# Side-chain recognition between a minibinder and ribosomal RNA small subunit methyltransferase E

The target was ribosomal RNA small subunit methyltransferase E from Gammaproteobacteria.

Target sequence: MRIPRFYQDQPLRAGSTIELDTAAMRHSIGVLRLKPDDSLILFNGDGRDYSGKLTAISKKQASVYIEASHAVDNESPLQSHLALGIAKGERMDYAIQKAVELGINHLTPLQTERCVVQLDDRREQKRRLHWQGIIRSACEQSGRAVLPKLDPVTAYQTFLETPLAGQHMILDPRSEQDLSDCNRPQPLVLMIGPEGGFSEAERKLAYQHDAIGVRLGPRILRTETAVVAGLTAAQTLWGDLDQAPSQGQND

Starting binder sequence: DDDEDEALSRFYDFYGGTLHYMLDENGDNPDFDVYEYLEDLDYDDDQIDRMIYYFNLFLKLFED

Predicted structure:
């Protein structure tokens, strides 16, 4: 990346000088070896990028003068919510990273019958911190200036019983439908199981809550592959993957 | 080492949050065990080894 981007959980304003949080200081100074007067970009999730320059550096402190800001115009017109059965370690990490790159607005980690991962309150807190870090890094890398929402780990039945706007679509290899057979959702709620998929009882429960079953081709996909494929298809059909980059032009 | 610096930067792009968390806990919490933390994330042995390797490179950046 030519100019690095750093998330900051603080107010940002052109004309001010701020102190980088510890994570951004370590990244910019320690990892990237930036020097005074080097350019960088800050964002705090408000949809704007803030251009600035490093002004002061020490072992434990870095300050940035913010020169200007601009609205970032790269959010998909498709509102998408991924409800994902918790996968093991790296598989979950990859699925989350790619979901952010593919424009998700909302992620709910689901505790399902076939999840291999067992979470108590302590492990859940550590996992949410870890996944939030992946989301932030994916926004830094992809250029998103709005952070997707990350829910607490949610039991499968509780998720279905919670009234949410949108059309729930559950990935089901048994379905004869694909996404192109469905009306454009507003928003999309895409449900994908862990490594073992959803159980028969879980699929039945989703259909009782008016979910639509969809299939992603004739082959068995690993969970992280299904996330990428499902979101790619949705963004192609209803989002921005097949759109021209110029707004206001008829393509 | 330029190769190590570039490799750490690419690793940081994905796992920077995890590296920061481990650095803070390792400094602030005498009971913190990096290996146990990574096991709690359900990483396999190969990923734990990779994470520990890059964590050690990351630590060296902040030594005198």
């Amino acid at each position: 990346m030519r100019i690095p981007r750093f998330y900051q959980d603080q107010p940002l304003r052109a004309g001010s000088t701020i102190e980088l949080d510890t994570a951004a200081m370590r990244h910019s100074i320690g990892v990237l070896r930036l020097k005074p007067d080097d350019s960088l970009i800050l964002f705090n999730g408000d949809g704007r990028d803030y251009s600035g320059k490093l002004t002061a550096i020490s072992k434990k402190q870095a300050s940035v003068y913010i020169e200007a800001s601009h609205a970032v115009d790269n959010e998909s017109p498709l509102q998408s919510h991924l409800a994902l059965g918790i996968a093991k370690g790296e598989r979950m990490d990859y699925a989350i990273q790619k979901a952010v790159e593919l424009g998700i607005n909302h992620l709910t980690p689901l505790q399902t019958e076939r999840c291999v991962v067992q979470l108590d309150d302590r492990r859940e807190q550590k996992r949410r911190l870890h996944w939030q870090g992946i989301i932030r890094s994916a926004c830094e890398q992809s250029g998103r200036a709005v952070l997707p929402k990350l829910d607490p780990v949610t039991a499968y039945q509780t998720f279905l019983e919670t009234p949410l706007a949108g059309q729930h679509m559950i990935l089901d290899p048994r379905s004869e439908q694909d996404l192109s057979d469905c009306n454009r959702p507003q928003p999309l709620v895409l449900m994908i199981g862990p490594e073992g998929g959803f159980s028969e009882a879980e699929r039945k429960l989703a259909y009782q809550h008016d979910a639509i079953g969809v299939r992603l081709g004739p082959r068995i996909l690993r969970t992280e592959t299904a996330v990428v494929a499902g979101l790619t298809a949705a963004q192609t059909l209803w989002g921005d993957l097949d759109q021209a980059p110029s707004q206001g032009q008829n393509d | 080492d330029d190769d190590e610096d570039e490799a750490l930067s690419r690793f940081y792009d994905f796992y920077g949050g995890t590296l920061h968390y481990m650095l803070d806990e390792n400094g602030d919490n005498p009971d913190f065990d990096v290996y146990e933390y990574l096991e709690d994330l359900d990483y396999d042995d190969d990923q734990i080894d990779r994470m520990i390797y890059y964590f050690n490179l990351f630590l060296k950046l902040f030594e005198d």

All structures and binding outcomes described here were computed, and none was measured.

## 1. L61->F

The binder's L61, in helix 3, rested against the target's G30 and V31. In the model, L61->F was likely a setback, and the starting design remained the current lead.

The phenylalanine left both partners, touching target I29 and making a backbone hydrogen bond to K59. Elsewhere, binder Y15 traded its hydrogen bond to target D93 for one to E90. The larger ring may have fitted the glycine and valine patch poorly and shifted the binder.

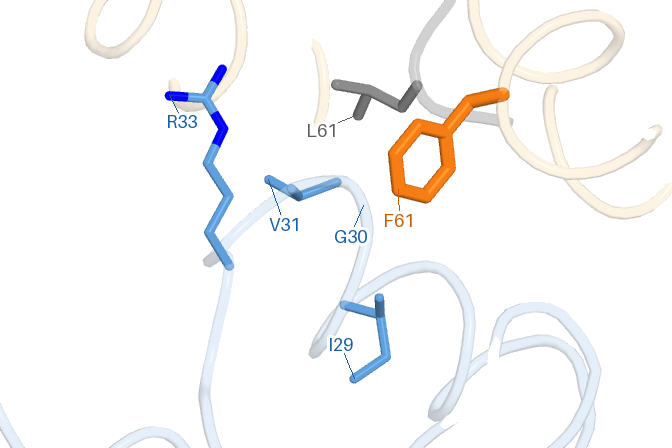
L61->F near target I29, G30, V31 and R33, with the old side chain in gray, the new one in orange and target residues in blue. These views use one predicted model apiece and draw its polar contacts as dashes; some don't hold up in repeat predictions, and the text doesn't count them.

## 2. F14->I

Binder F14, in helix 1, lay against target D93, Q97 and I134. The predicted binding call for F14->I was a gain, and this mutant became the current lead.

Isoleucine kept only the contact with Q97, while binder H20 gained a hydrogen bond to target R26. A smaller side chain may have let helix 1 settle more comfortably, although the contacts alone did not explain the gain.

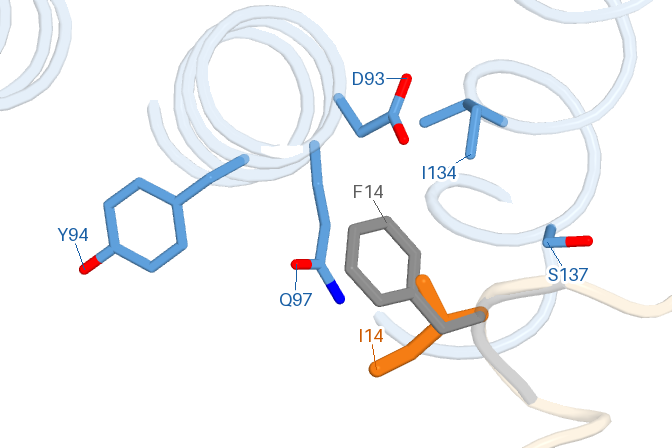
F14->I beside target D93, Q97 and I134.

## 3. D40->R + D42->F

Binder D40, in helix 2, formed salt bridges with target R122 and K126 and a backbone hydrogen bond to R127. D42, in the following loop, touched target K88 and formed a salt bridge with R127. D40->R + D42->F was computed to be a large loss for binding and was discarded.

The new arginine only grazed target R123 and R127. The phenylalanine lay against V117, R123 and R127 and made a backbone hydrogen bond with G89, but the salt bridges were gone. Removing both acids and adding a positive charge probably clashed with this basic patch, though neither substitution was tested alone.

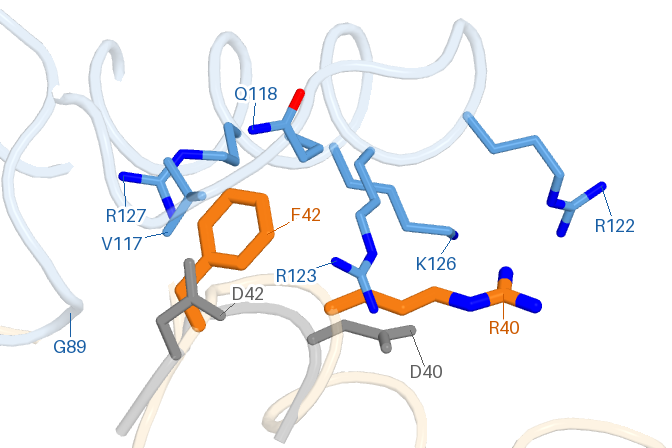
D40->R + D42->F among target G89, V117, R122, R123, K126 and R127.

## 4. D13->L + F58->W

Binder D13, in helix 1, hydrogen-bonded to target Q141, and F58, in helix 3, touched target V31. By prediction, D13->L + F58->W was likely a severe setback, so the current lead stood.

The mutant could not be placed reliably on the target. Leucine lacks aspartate's hydrogen-bonding group, and tryptophan needs more room than phenylalanine, so either or both could have been responsible.

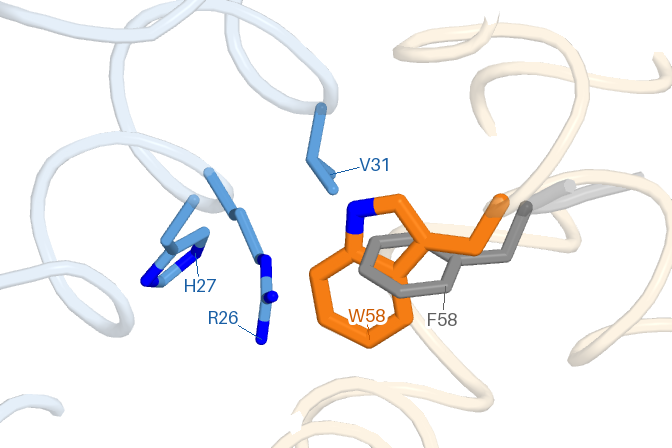
F58->W near target R26, H27 and V31.

## 5. L23->H + L41->R

Binder L23, in helix 1, leaned on target R26, while L41, in helix 2, lay against target R127 and H130. The modelled binding call for L23->H + L41->R was a large loss, and the pair was dropped.

No dependable binding arrangement emerged. Leucine can cover the nonpolar stem of an arginine, a role less suited to polar replacements, and the new arginine may also have been repelled by target K126 and R127. The two effects could not be separated.

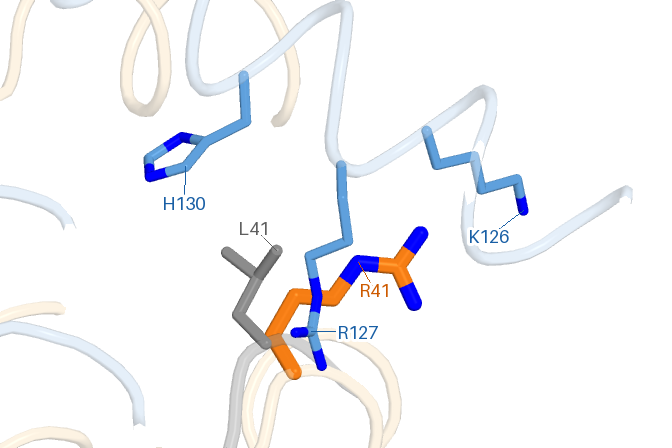
L41->R near target K126, R127 and H130.

## 6. D44->S

Binder D44, in the loop between helices 2 and 3, had no persistent contact with the target. D44->S was predicted to be binding-neutral and was not carried forward.

Serine hydrogen-bonded to target E90 through its side chain and backbone. However, the salt bridges from binder R50 to E90 and from binder D40 to target R122 disappeared, so the gains and losses may have cancelled.

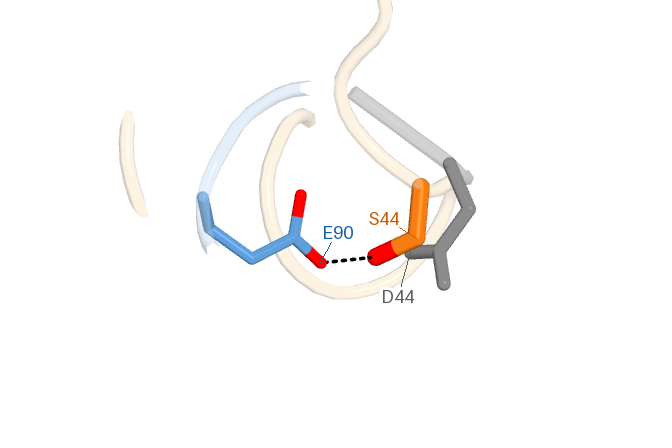
D44->S beside target E90.

## 7. Y43->H

The binder's loop residue Y43 lay against target G89 and D93 and hydrogen-bonded to D93 and H130. The calculation made Y43->H a likely setback, leaving the current lead unchanged.

Histidine touched G89, E90 and H130 and kept the hydrogen bond to D93, but not the one to H130. Binder D13 also lost its hold on target Q141. Tyrosine's longer reach and its hydroxyl, which can both donate and accept a hydrogen bond, probably suited the span between D93 and H130 better.

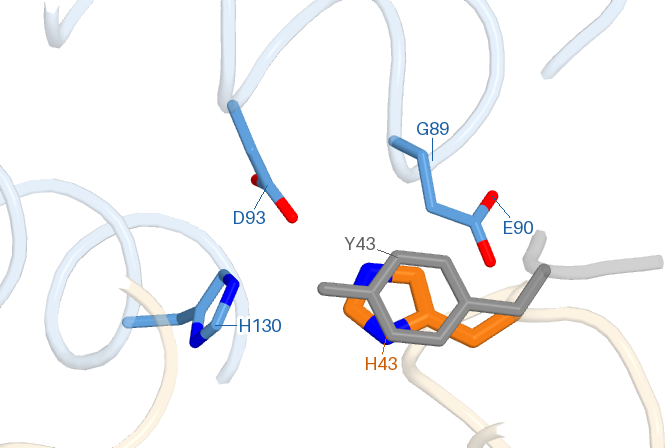
Y43->H among target G89, E90, D93 and H130.

## 8. D13->E + L61->I

In the current lead, binder D13 hydrogen-bonded to target Q141, and binder L61 touched target V31. The computed binding call for D13->E + L61->I was no change, and neither substitution was kept.

The longer glutamate merely brushed target S137 and Q141, while isoleucine covered G30 and V31. Both substitutions preserved the chemistry of the original residue, which may explain the tolerance, although opposing effects could not be excluded.

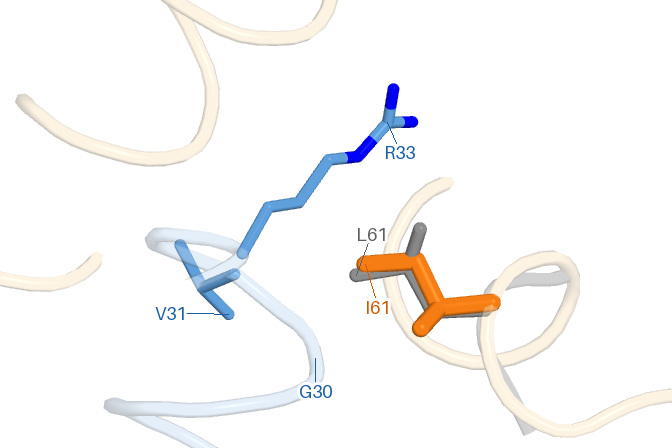
L61->I near target G30, V31 and R33.

## 9. D24->Q + D42->Q

Binder D24, in helix 1, formed a salt bridge with target R26. Binder D42 formed one with target R127 and also touched K88. D24->Q + D42->Q was modelled as a large loss for binding and was set aside.

Q24 scarcely reached R26, and Q42 lay against V117 and R127 without a charge to pair with the arginine. Binder D40 also lost its salt bridge to target R122. Glutamine is polar but neutral, so the result suggested that charge itself mattered at one or both positions.

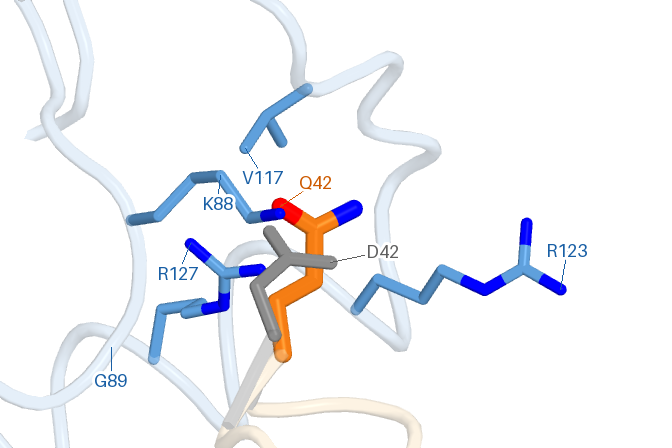
D42->Q near target K88, V117, R123 and R127.

## 10. H20->N

Binder H20, in helix 1, touched target A23 and R26 and hydrogen-bonded to R26. In the model, H20->N was likely an improvement, and it joined F14->I in the current lead.

Asparagine kept the A23 contact and the hydrogen bond but no longer pressed against R26. Binder Y43 regained contact with target E90. The compact amide may have served the arginine as a hydrogen-bond acceptor with less crowding than the ring.

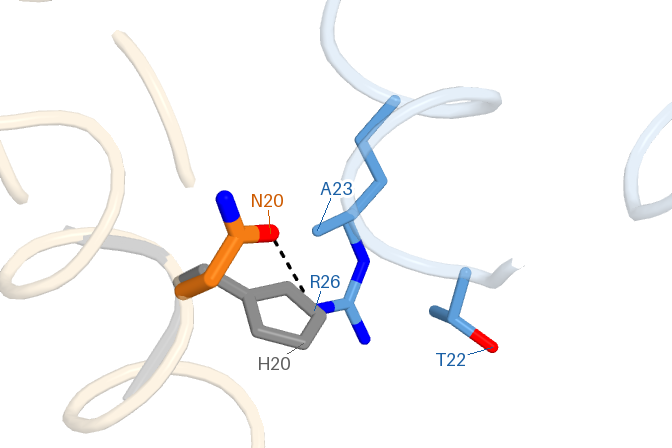
H20->N beside target T22, A23 and R26.

## 11. T18->M + G27->K

Binder T18 touched and hydrogen-bonded to target H130, whereas G27, farther along helix 1, had no lasting target contact. The predicted binding call for T18->M + G27->K was a gain, and both substitutions entered the current lead.

Methionine lay against H130 without a hydrogen bond, K27 stayed clear of the target, and binder M51 came into contact with target E90. A flexible nonpolar chain may have suited the histidine ring, while replacing glycine may have steadied the helix. Neither substitution could be credited alone.

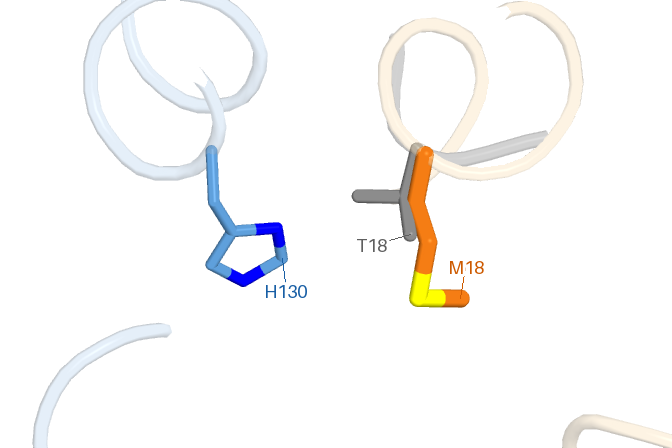
T18->M beside target H130.

## 12. M51->H + F62->Y

In the binder's helix 3, M51 touched target E90, and F62 lay against target R26 and G30. M51->H + F62->Y was computed to be binding-neutral and was not retained.

The histidine hydrogen-bonded to E90, and the tyrosine stayed against R26 and hydrogen-bonded to its backbone. Meanwhile, binder Q47 lost its hydrogen bond to E90, and binder D40 its salt bridge to target R123. The new bonds apparently only made up for those given away.

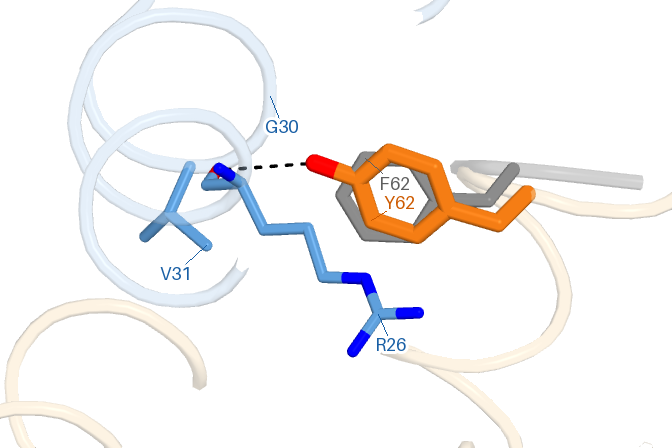
F62->Y near target R26, G30 and V31.

## 13. D5->H

Binder D5, early in helix 1, formed a salt bridge with target R33. By prediction, D5->H was likely a wash, and the current lead kept its aspartate.

Histidine touched target V31 and R33 and hydrogen-bonded to R33 and the backbone of V31. These contacts seemed to compensate for the lost charge pair, suggesting that this position did not strictly need an acid.

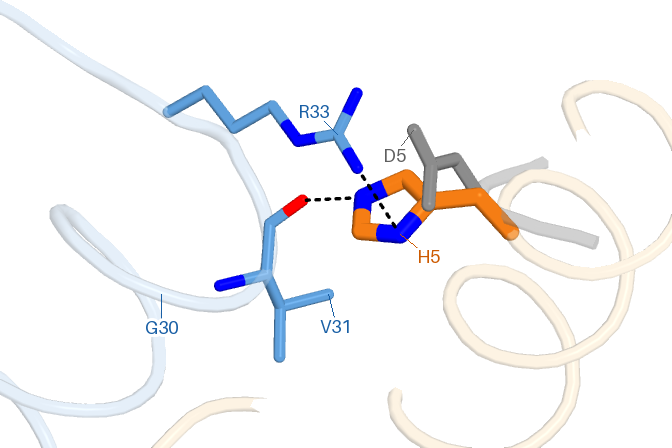
D5->H near target G30, V31 and R33.

## 14. Y43->L

Binder Y43 now lay against target G89, E90 and D93, still hydrogen-bonded to D93 and H130. The modelled binding call for Y43->L was a loss, so the tyrosine stayed.

Leucine made no sustained target contact, and binder Y15 also lost its hydrogen bond to D93. Together with the histidine mutant, this suggested that the site needed both reach and a polar tip.

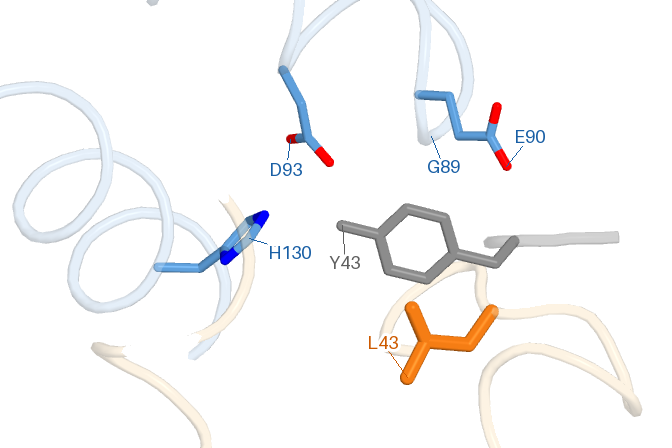
Y43->L near target G89, E90, D93 and H130.

## 15. M18->E

Binder M18 rested against target H130. M18->E was predicted to be a loss for binding and was not adopted.

Glutamate kept that contact and added a hydrogen bond to H130, but binder L41 lost touch with the same histidine, and binder Y43 no longer lay against target D93. The bond may not have repaid the cost of drawing a charged group out of water and disturbing its neighbors.

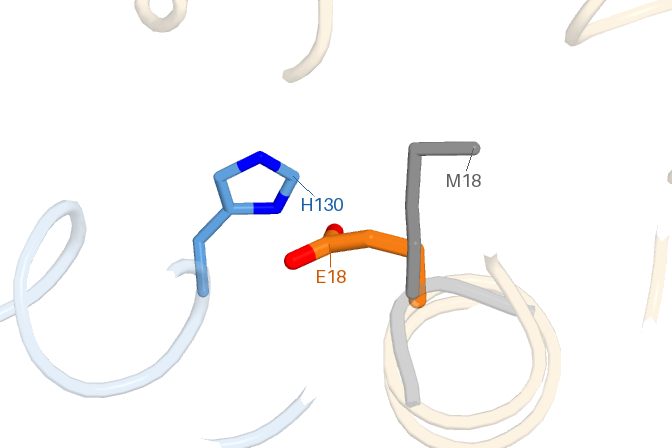
M18->E beside target H130.

## 16. D2->E

Binder D2, at the start of helix 1, had no regular partner on the target. The calculation made D2->E a likely wash, and the current lead was unchanged.

Glutamate found no partner either, and only small rearrangements appeared around target R123. Exchanging one acid for another away from the interface probably altered little that the target could sense.

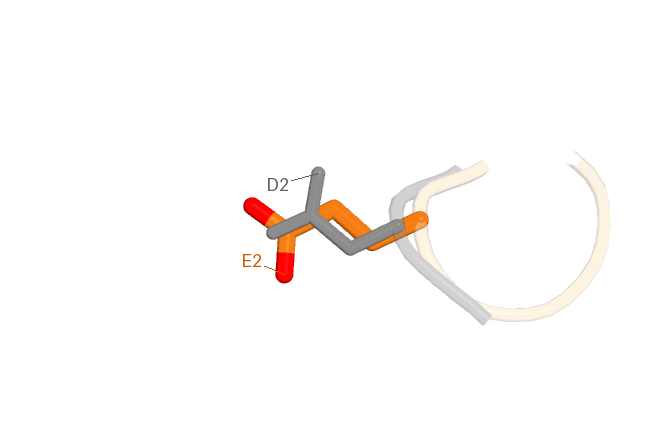
D2->E, with no target residue near enough to be drawn.

## 17. D42->G + Y43->L

Binder D42 touched target K88, V117 and R127 and formed a salt bridge with R127. Its neighbor Y43 lay against target G89, E90 and D93 and hydrogen-bonded to D93 and H130. The computed binding call for D42->G + Y43->L was a large loss, and the mutant was discarded.

Glycine made only glancing contact with G89 and R127, and leucine touched just G89. Since Y43->L alone had cost less, removing D42 probably added to the damage, through the missing salt bridge or a looser loop.

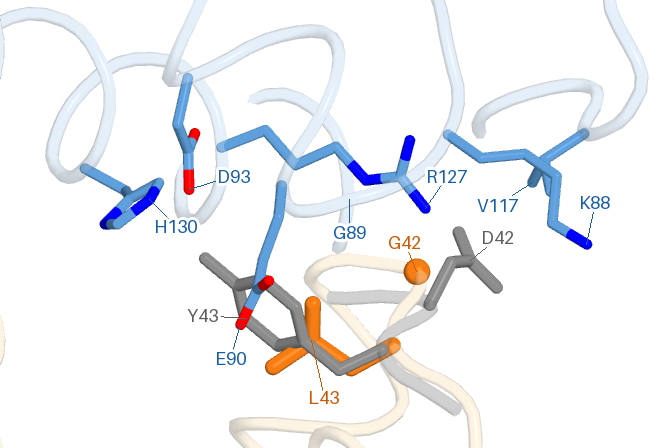
D42->G + Y43->L among target K88, G89, E90, D93, V117, R127 and H130.

## 18. M18->H

Binder M18 made a nonpolar contact with target H130. M18->H was modelled as a loss for binding, so methionine was retained.

The new histidine touched and hydrogen-bonded to H130, but binder L41 again lost contact with that residue, and binder Q47 lost its hydrogen bond to target E90. Threonine, glutamate and histidine had all hydrogen-bonded to H130, yet none appeared in a design predicted to match the methionine one. Nonpolar fit therefore seemed to matter more here.

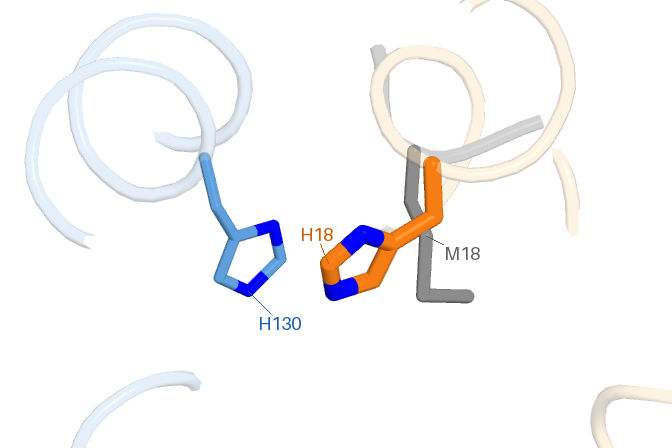
M18->H beside target H130.

## The final design and the target's preferences

The best design carried F14->I + T18->M + H20->N + G27->K. It was predicted to bind far better than the starting design, with a confidently modelled interface.

Final binder sequence: DDDEDEALSRFYDIYGGMLNYMLDENKDNPDFDVYEYLEDLDYDDDQIDRMIYYFNLFLKLFED

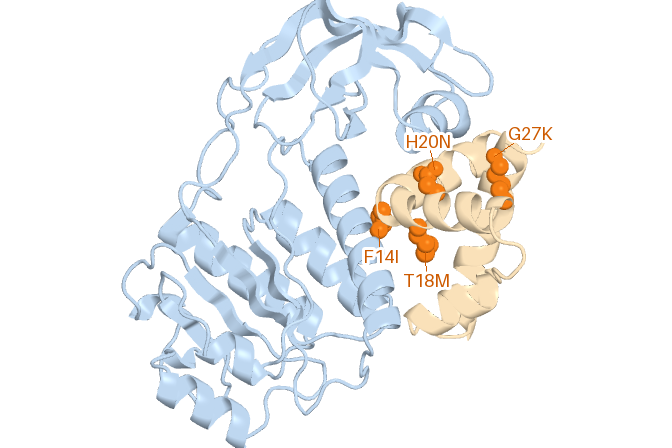
The final complex, with the target in pale blue, the binder in pale orange and the side chains that differ from the start as orange spheres.

The predictions favored acids opposite the target's basic residues: binder D40 and D42 at the patch formed by R122, R123, K126 and R127, and binder D24 at R26. These were changed only in pairs, and the evidence was clearest for D42. At target D93 and H130, the predictions favored tyrosine at binder position 43, supported by binder Y15, with the nonpolar M18 and L41 against the histidine.

In helix 1, the smaller I14 was preferred to phenylalanine beside target Q97, and the compact N20 to histidine beside target R26. Binder L23, F58, L61 and F62 covered the target surface around R26, G30 and V31, where position 61 appeared to suit a medium-sized aliphatic side chain. Binder positions 2, 5 and 44 tolerated the substitutions tried.

The predictions argued against stripping acids from the basic patch or adding positive charge beside it, replacing Y43 with a shorter residue, placing a polar side chain at position 18, and enlarging the side chains facing target V31. Added hydrogen bonds alone were a poor guide, since those that came at the expense of existing contacts brought no predicted gain.